A nanobody against a bacterial DUF4258 domain-containing protein

Let us begin with a lysine. It stood on a helix of our target, a bacterial DUF4258 domain-containing protein, and the starting nanobody used both sides of its character, pairing a glutamate with its charge and laying a tyrosine against its long side chain. The structures here were computed rather than measured, so take every effect on binding as a prediction.

The target sequence was: MAIRYTIHARYKFDLLAQHGFPIREEQVVDVLLSPDTVIPQGDRFIAQKRISERHVLRVVYRKEEEDLIVITFYPGRRERYEGAL

The starting nanobody, numbered sequentially rather than by an antibody scheme, was: QVQLQESGGGLVQPGGSLRLSCAASGFTFEYYEMSWVRQAPGEGREWVSSIDADGEFTYYADSVKGRFTIARDNVKNTLYLLMDSLKSDDTAVYYCARDDGDPFTGELDYWGQGTQVTVSS

The two are predicted to dock like this:
């Protein structure tokens, strides 16, 4: 199993860092492999995990054969997203 | 089916303002990062701005920072681009895009027909 990133998903690391919210690749991998919850949406999934007192990280991905393809990711406020199961 | 319909373009003088809208249907709008891209005649597509799914983070190309504002309304399933201080270099067809691929390498998941913005004196 490999985790691959679209070009946009790779660019999101730079975009979020420029916004003052740096996310490391290790955090994205952690969310994919050990999520708090996974939400299906058609042929895609959102893996979600708490990353701080106020935020979760949401990782949008699809499955291709045995690989995971990260489409995008973004931080979200915990009060908006926790309890959505 | 996924549908994106842009509107609000037109002819405007330099220094003027326009507000673009994009009506979205056929998918759960609030789950998707959305983008504006533009294409001037004879040129490739240029990423303009993006907004995350809940609207908390916004991103802009250097060429438009401070002049354009992206926004979304997840109740009305609508994406907006507020354009101020328009210049002739902003003349292009503007597309809204669902951010499901790479808008700069050409594999966009879905985008609309576009709306023309023309800035001329």
């Amino acid at each position: 199993m490999a985790i691959r990133y679209t070009i946009h998903a790779r660019y999101k690391f730079d975009l979020l860092a420029q916004h003052g919210f740096p996310i490391r690749e290790e955090q994205v991998v952690d969310v994919l492999l050990s999520p708090d919850t996974v939400i299906p949406q058609g042929d895609r999934f959102i893996a979600q995990k708490r990353i701080s007192e106020r935020h979760v990280l949401r990782v949008v991905y699809r499955k291709e054969e045995e690989d995971l393809i990260v489409i995008t990711f973004y931080p979200g406020r915990r009060e908006r997203y926790e309890g959505a199961l | 089916q996924v549908q994106l319909q842009e509107s609000g373009g037109g002819l405007v003088q330099p220094g003027g303002s326009l507000r673009l809208s994009c009506a979205a249907s056929g998918f759960t709008f609030e789950y998707y990062e959305m983008s504006w891209v533009r294409q001037a005649p004879g040129e490739g597509r240029e990423w303009v701005s993006s907004i995350d799914a809940d609207g908390e983070f916004t991103y802009y190309a250097d060429s438009v920072k401070g002049r354009f504002t992206i926004a979304r309304d997840n109740v009305k399933n609508t994406l907006y681009l507020l354009m101020d201080s328009l210049k002739s270099d902003d003349t292009a067809v503007y597309y809204c895009a669902r951010d499901d691929g790479d808008p700069f390498t050409g594999e966009l998941d879905y985008w609309g027909q576009g709306t023309q913005v023309t800035v001329s004196s």

That lysine was the target's Lys12, and its binder partners were Glu33 in CDR1 and Tyr59 in CDR2. Elsewhere, CDR2 leaned on the target's Tyr74 and formed salt bridges with Arg77 and Arg80, while CDR3 met the target's His8 and Arg44. Each trial altered the best design so far, which I will call the incumbent.

Trial 1 was Y31F/D52L: a worse binder, by prediction. The binder's Tyr31, in CDR1, had rested on the target's Gln41, and Asp52, in CDR2, on the target's Tyr74. The variant could not be placed reliably. Both substitutions removed polar groups, and either could have been responsible.

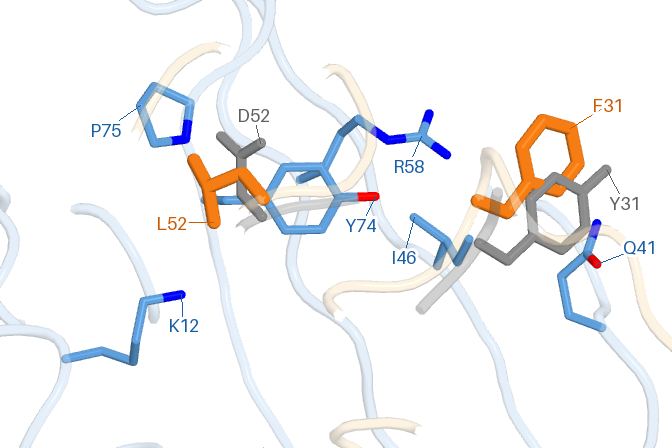
Y31F/D52L near the target's Lys12, Gln41 and Tyr74, with old side chains gray, new ones orange and target residues blue. The close-ups each come from a single predicted structure, whose polar contacts are dashed; some don't hold up in repeat predictions, and the text doesn't count them.

Trial 2 made the substitution E56R, and the predicted outcome for binding was a decline. Glu56, in CDR2, had formed a salt bridge with the target's Arg77. No dependable pose emerged, but the reversal plausibly turned attraction into repulsion.

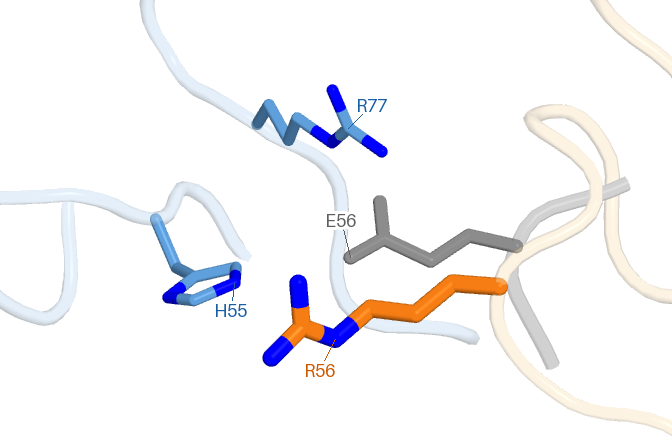
E56R beside the target's His55 and Arg77.

In trial 3, the calculations placed E56S below the incumbent, again without a trustworthy pose. Serine would not repel the target's Arg77, so simply losing the acidic partner seemed to carry a cost.

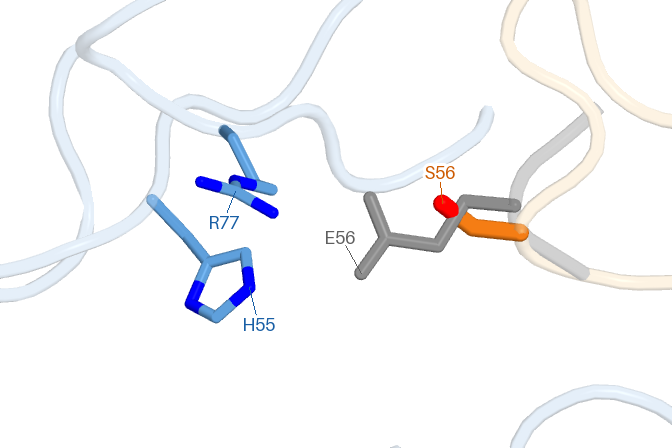
E56S beside the target's His55 and Arg77.

In trial 4, D54E was predicted to weaken binding. Asp54, in CDR2, had made a salt bridge and a backbone hydrogen bond with the target's Arg80, and had hydrogen-bonded to Tyr81. The new pose was uncertain, but glutamate kept the charge, suggesting that side-chain length mattered.

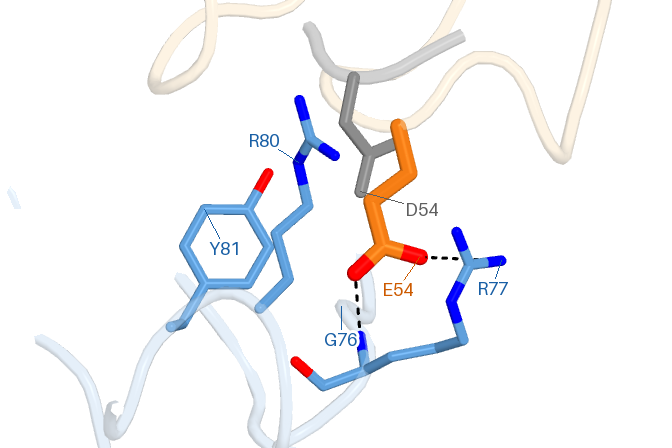
D54E near the target's Arg77, Arg80 and Tyr81.

When Y59W went into the binder in trial 5, modelled affinity fell. Tyr59 had lain against the target's helical residues Lys12, Leu15 and Leu16. Tryptophan may have been too bulky for that surface, though there was no reliable structure to check.

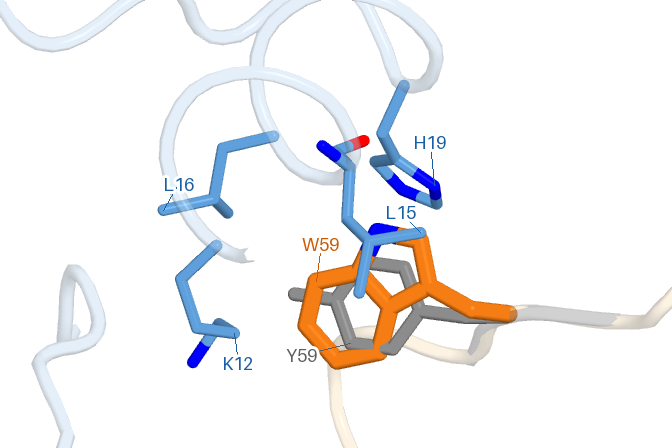
Y59W, laid onto the earlier pose, with the target's Lys12, Leu15, Leu16 and His19.

Trial 6 was Y59F/D100L: a weaker predicted binder. It removed the hydroxyl from that same tyrosine, and the charge with which Asp100, in CDR3, had paired with the target's Arg44. The pose was unresolved, and the two losses could not be separated.

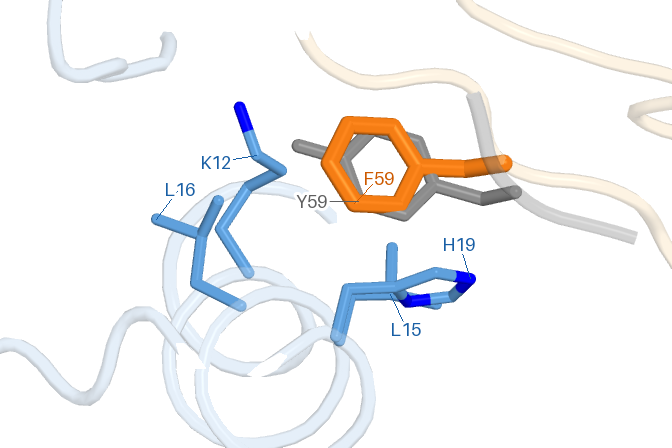
Y59F against the target's Lys12, Leu15, Leu16 and His19.

Trial 7 introduced E33R/D102R, and computed binding declined. The binder's Glu33 had paired with the target's Lys12 and hydrogen-bonded to His8 and Thr72, whereas Asp102, in CDR3, had only grazed that histidine. An arginine facing the lysine was a plausible culprit, but it was never tried alone, and no clear pose emerged.

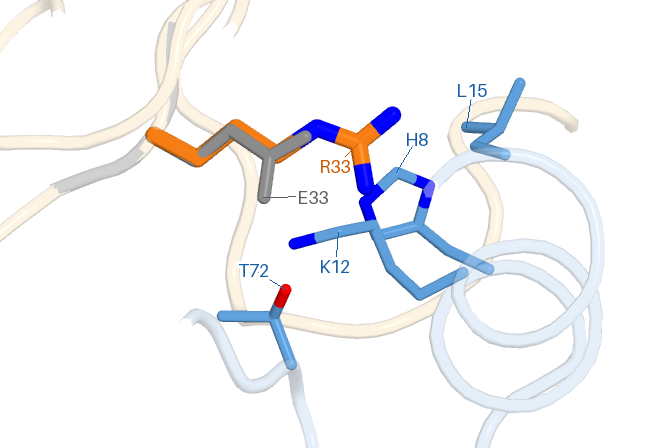
E33R, laid onto the earlier pose, with the target's His8, Lys12 and Thr72.

Modelling put trial 8, F57Y/Y59K, below the incumbent. Phe57, in CDR2, had nestled among the target's His19, Phe21 and Pro75. The variant's placement was doubtful, but added polarity may have suited this largely hydrophobic patch poorly, especially a new positive charge near the target's Lys12.

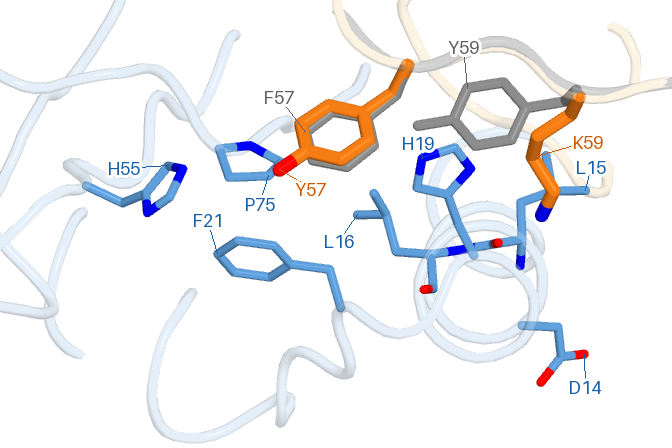
F57Y/Y59K, laid onto the earlier pose, with the target's Leu15, Leu16, His19, Phe21 and Pro75.

In trial 9, Y59L was expected to weaken binding, and it gave no convincing pose. Leucine kept hydrophobic character at this binder position but lacked the flat ring, so the target's helix apparently needed more than a greasy neighbour.

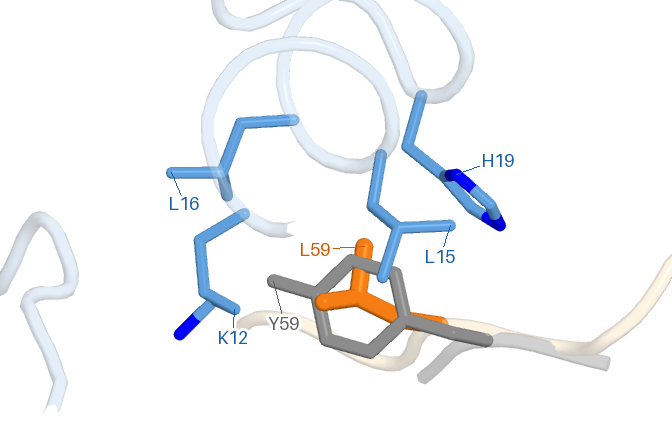
Y59L against the target's Lys12, Leu15, Leu16 and His19.

When D99V went into the binder in trial 10, predicted affinity rose sharply. This CDR3 position sat against the target's His8 both before and after, so valine may have spared the cost of stripping water from a charge. The binder's Glu33 also gained packing on the target's Thr72, while Glu56 lost its packing on the target's Arg77. This variant became the incumbent.

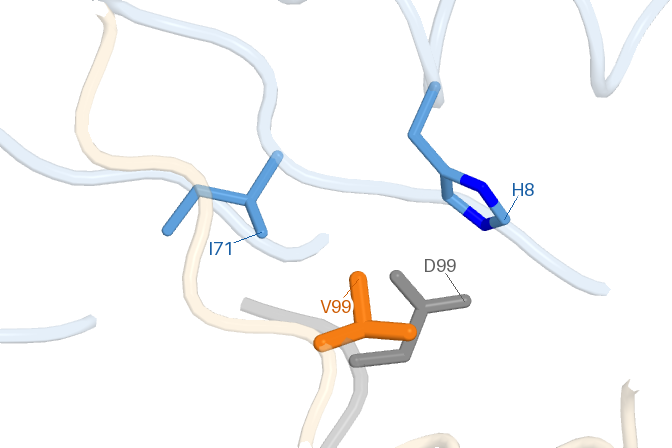
D99V beside the target's His8 and Ile71.

Trial 11 was D52S: a poorer binder in the model. Serine still touched the target's Tyr74, but lost the salt bridge that the incumbent's Asp52 made with the target's Lys12, the likeliest explanation. The binder's Phe57 also stopped packing against the target's His19.

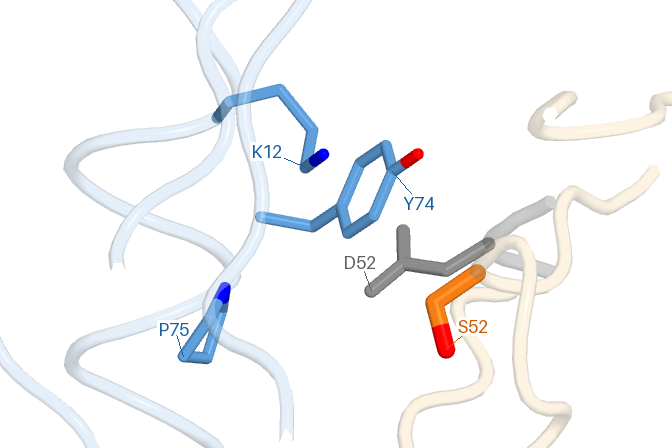
D52S with the target's Lys12, Tyr74 and Pro75.

Trial 12 brought in D100L alone, and the outcome was a steep decline in predicted binding. In the incumbent, Asp100 only brushed the target's Ile71, and the variant had no reliable pose. So faint a contact did not explain so large a loss.

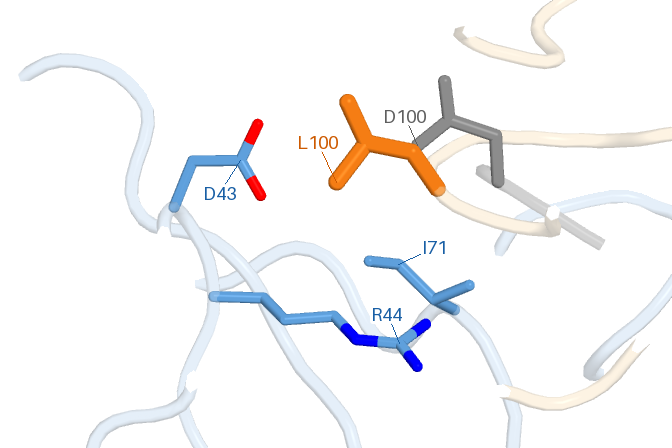
D100L near the target's Asp43, Arg44 and Ile71.

The calculations ranked trial 13, Y31E/Y32W, below the incumbent. These CDR1 tyrosines had rested on the target's Gln41 and Arg44, respectively. The binder now adopted a different pose, with Trp32 against the target's Arg80 and Glu31 just reaching it. That arrangement apparently did not repay what was given up.

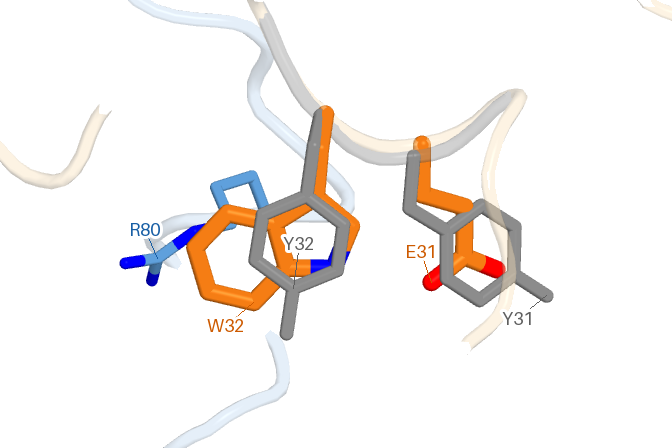
Y31E/Y32W near the target's Arg80, with the old binder laid onto the new pose.

In trial 14, V99I was predicted to leave binding about the same. The binder's isoleucine kept the contact with the target's His8 and added a backbone hydrogen bond to Arg44. There seemed to be room for another carbon but no net reward, and valine stayed.

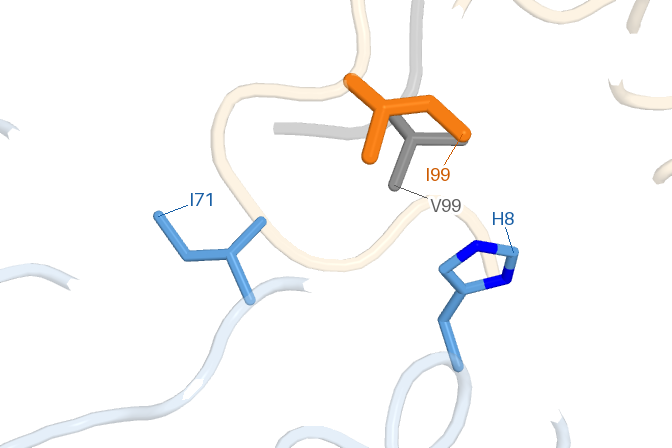
V99I beside the target's His8 and Ile71.

When A53P went into the binder in trial 15, computed affinity rose greatly. Alanine and proline both leaned on the target's Tyr74, so the contacts alone did not explain it. Proline restricts the backbone and may have held CDR2 in a suitable shape. It was carried forward alongside D99V.

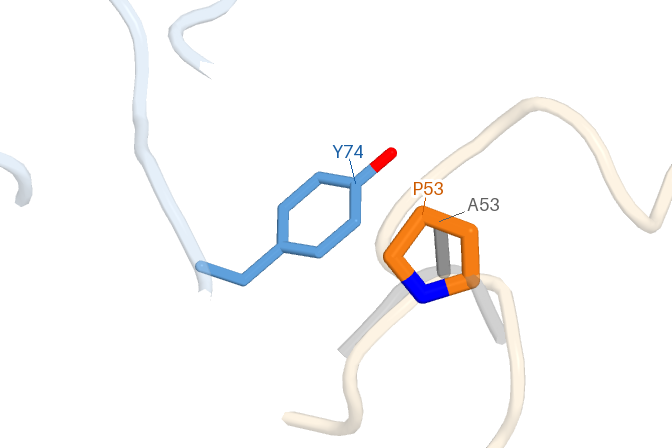
A53P against the target's Tyr74.

Trial 16 tried Y59L on this new incumbent: a worse predicted binder. Leucine kept contact with the target's Lys12, Leu15 and His19 but no longer reached Leu16. Among other losses, the binder's Asp52 gave up its salt bridge to that lysine. New contacts from the binder's Tyr60 and Pro103 apparently did not compensate, and tyrosine again looked the better fit.

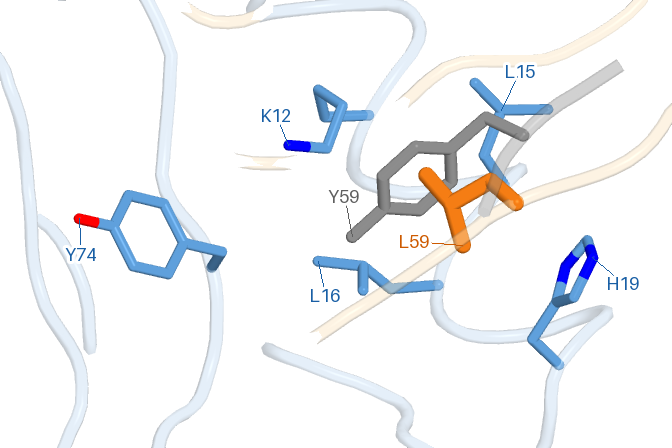
Y59L with the target's Lys12, Leu15, Leu16, His19 and Tyr74.

Trial 17 made the substitutions D52W/D54M, and modelled binding declined severely. The binder's Asp52 had engaged the target's Lys12 and Tyr74, and Asp54 the target's Arg80 and Tyr81. No credible pose remained. Larger, uncharged side chains were probably ill suited to this basic surface, although their shares of the loss were unknown.

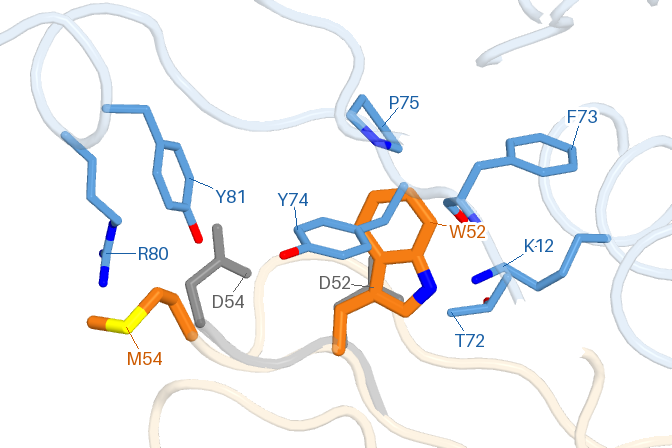
D52W/D54M, laid onto the earlier pose, with the target's Lys12, Tyr74, Arg80 and Tyr81.

Prediction placed trial 18, D100V/T105M, far below the incumbent. In CDR3, Met105 settled on the target's Ile7, which threonine had only skimmed, while Val100 lost aspartate's light touch on the target's Arg44. The binder's framework Lys65 also lost its hydrogen bond to the target's Gln18. Given D100L, removing the aspartate was the stronger suspect, though methionine was never tested alone.

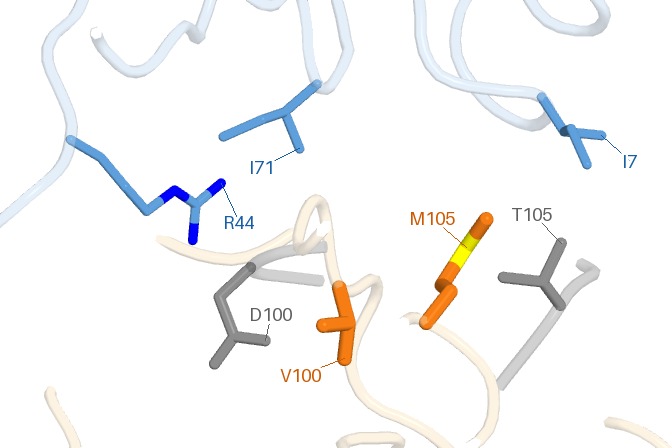
D100V/T105M near the target's Ile7, Arg44 and Ile71.

In trial 19, Y32E/D109N was predicted to strengthen binding. The incumbent's Tyr32 had scarcely met the target's Gln41, whereas Glu32 hydrogen-bonded to it and formed a salt bridge with the target's Arg44. In CDR3, Asp109 had lacked a steady contact, and Asn109 just grazed the target's Asp43. The target's His8 exchanged a hydrogen bond from the binder's Glu33 for one from Ser50. The new charge pair plausibly outweighed some lost packing and the approach of the binder's Arg98 to the target's Arg44, but neither substitution was isolated. Both were kept.

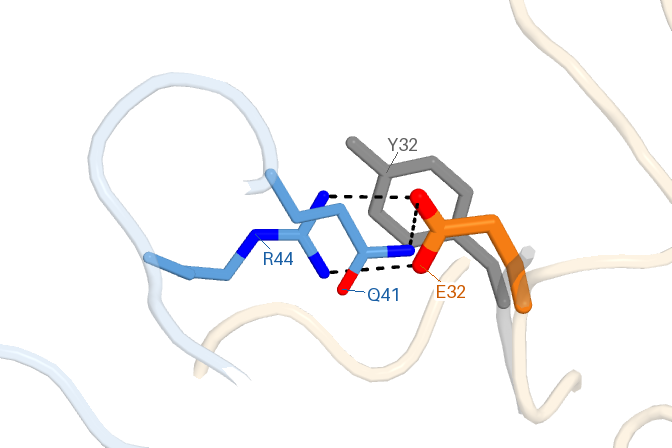
Y32E with the target's Gln41 and Arg44.

The best design overall therefore carried Y32E/A53P/D99V/D109N. It had a confidently modelled interface and was predicted to bind far better than the start.

Its sequence was: QVQLQESGGGLVQPGGSLRLSCAASGFTFEYEEMSWVRQAPGEGREWVSSIDPDGEFTYYADSVKGRFTIARDNVKNTLYLLMDSLKSDDTAVYYCARVDGDPFTGELNYWGQGTQVTVSS

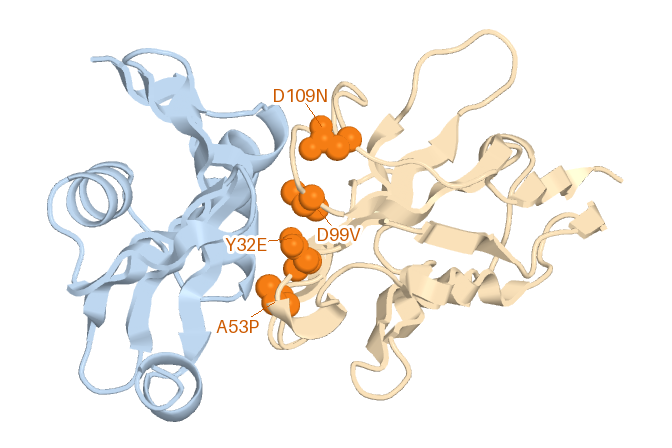
The whole final complex, with the target pale blue, the binder pale orange and the side chains that differ from the start as orange spheres.

So what did this target want from a binder? The predictions favored acids facing its basic residues: Glu33 and Asp52 at the target's Lys12, the short Asp54 at its Arg80 and, probably, Glu32 at its Arg44. They favored aromatic cover for its helix, from the binder's Phe57 and Tyr59, accompanied by the untested Trp47 and Phe104. The largest predicted gains came from compact nonpolar residues, proline at binder position 53 against the target's Tyr74, and valine at binder position 99, where isoleucine did about as well.

The predictions argued against exchanging the binder's Tyr59 for something larger or smaller, lengthening Asp54, or removing the charge from Asp52 or, at least in the starting design, Glu56. They also disfavored hydrophobic replacements for the binder's Asp100, which seemed to matter far more than its modest contacts suggested.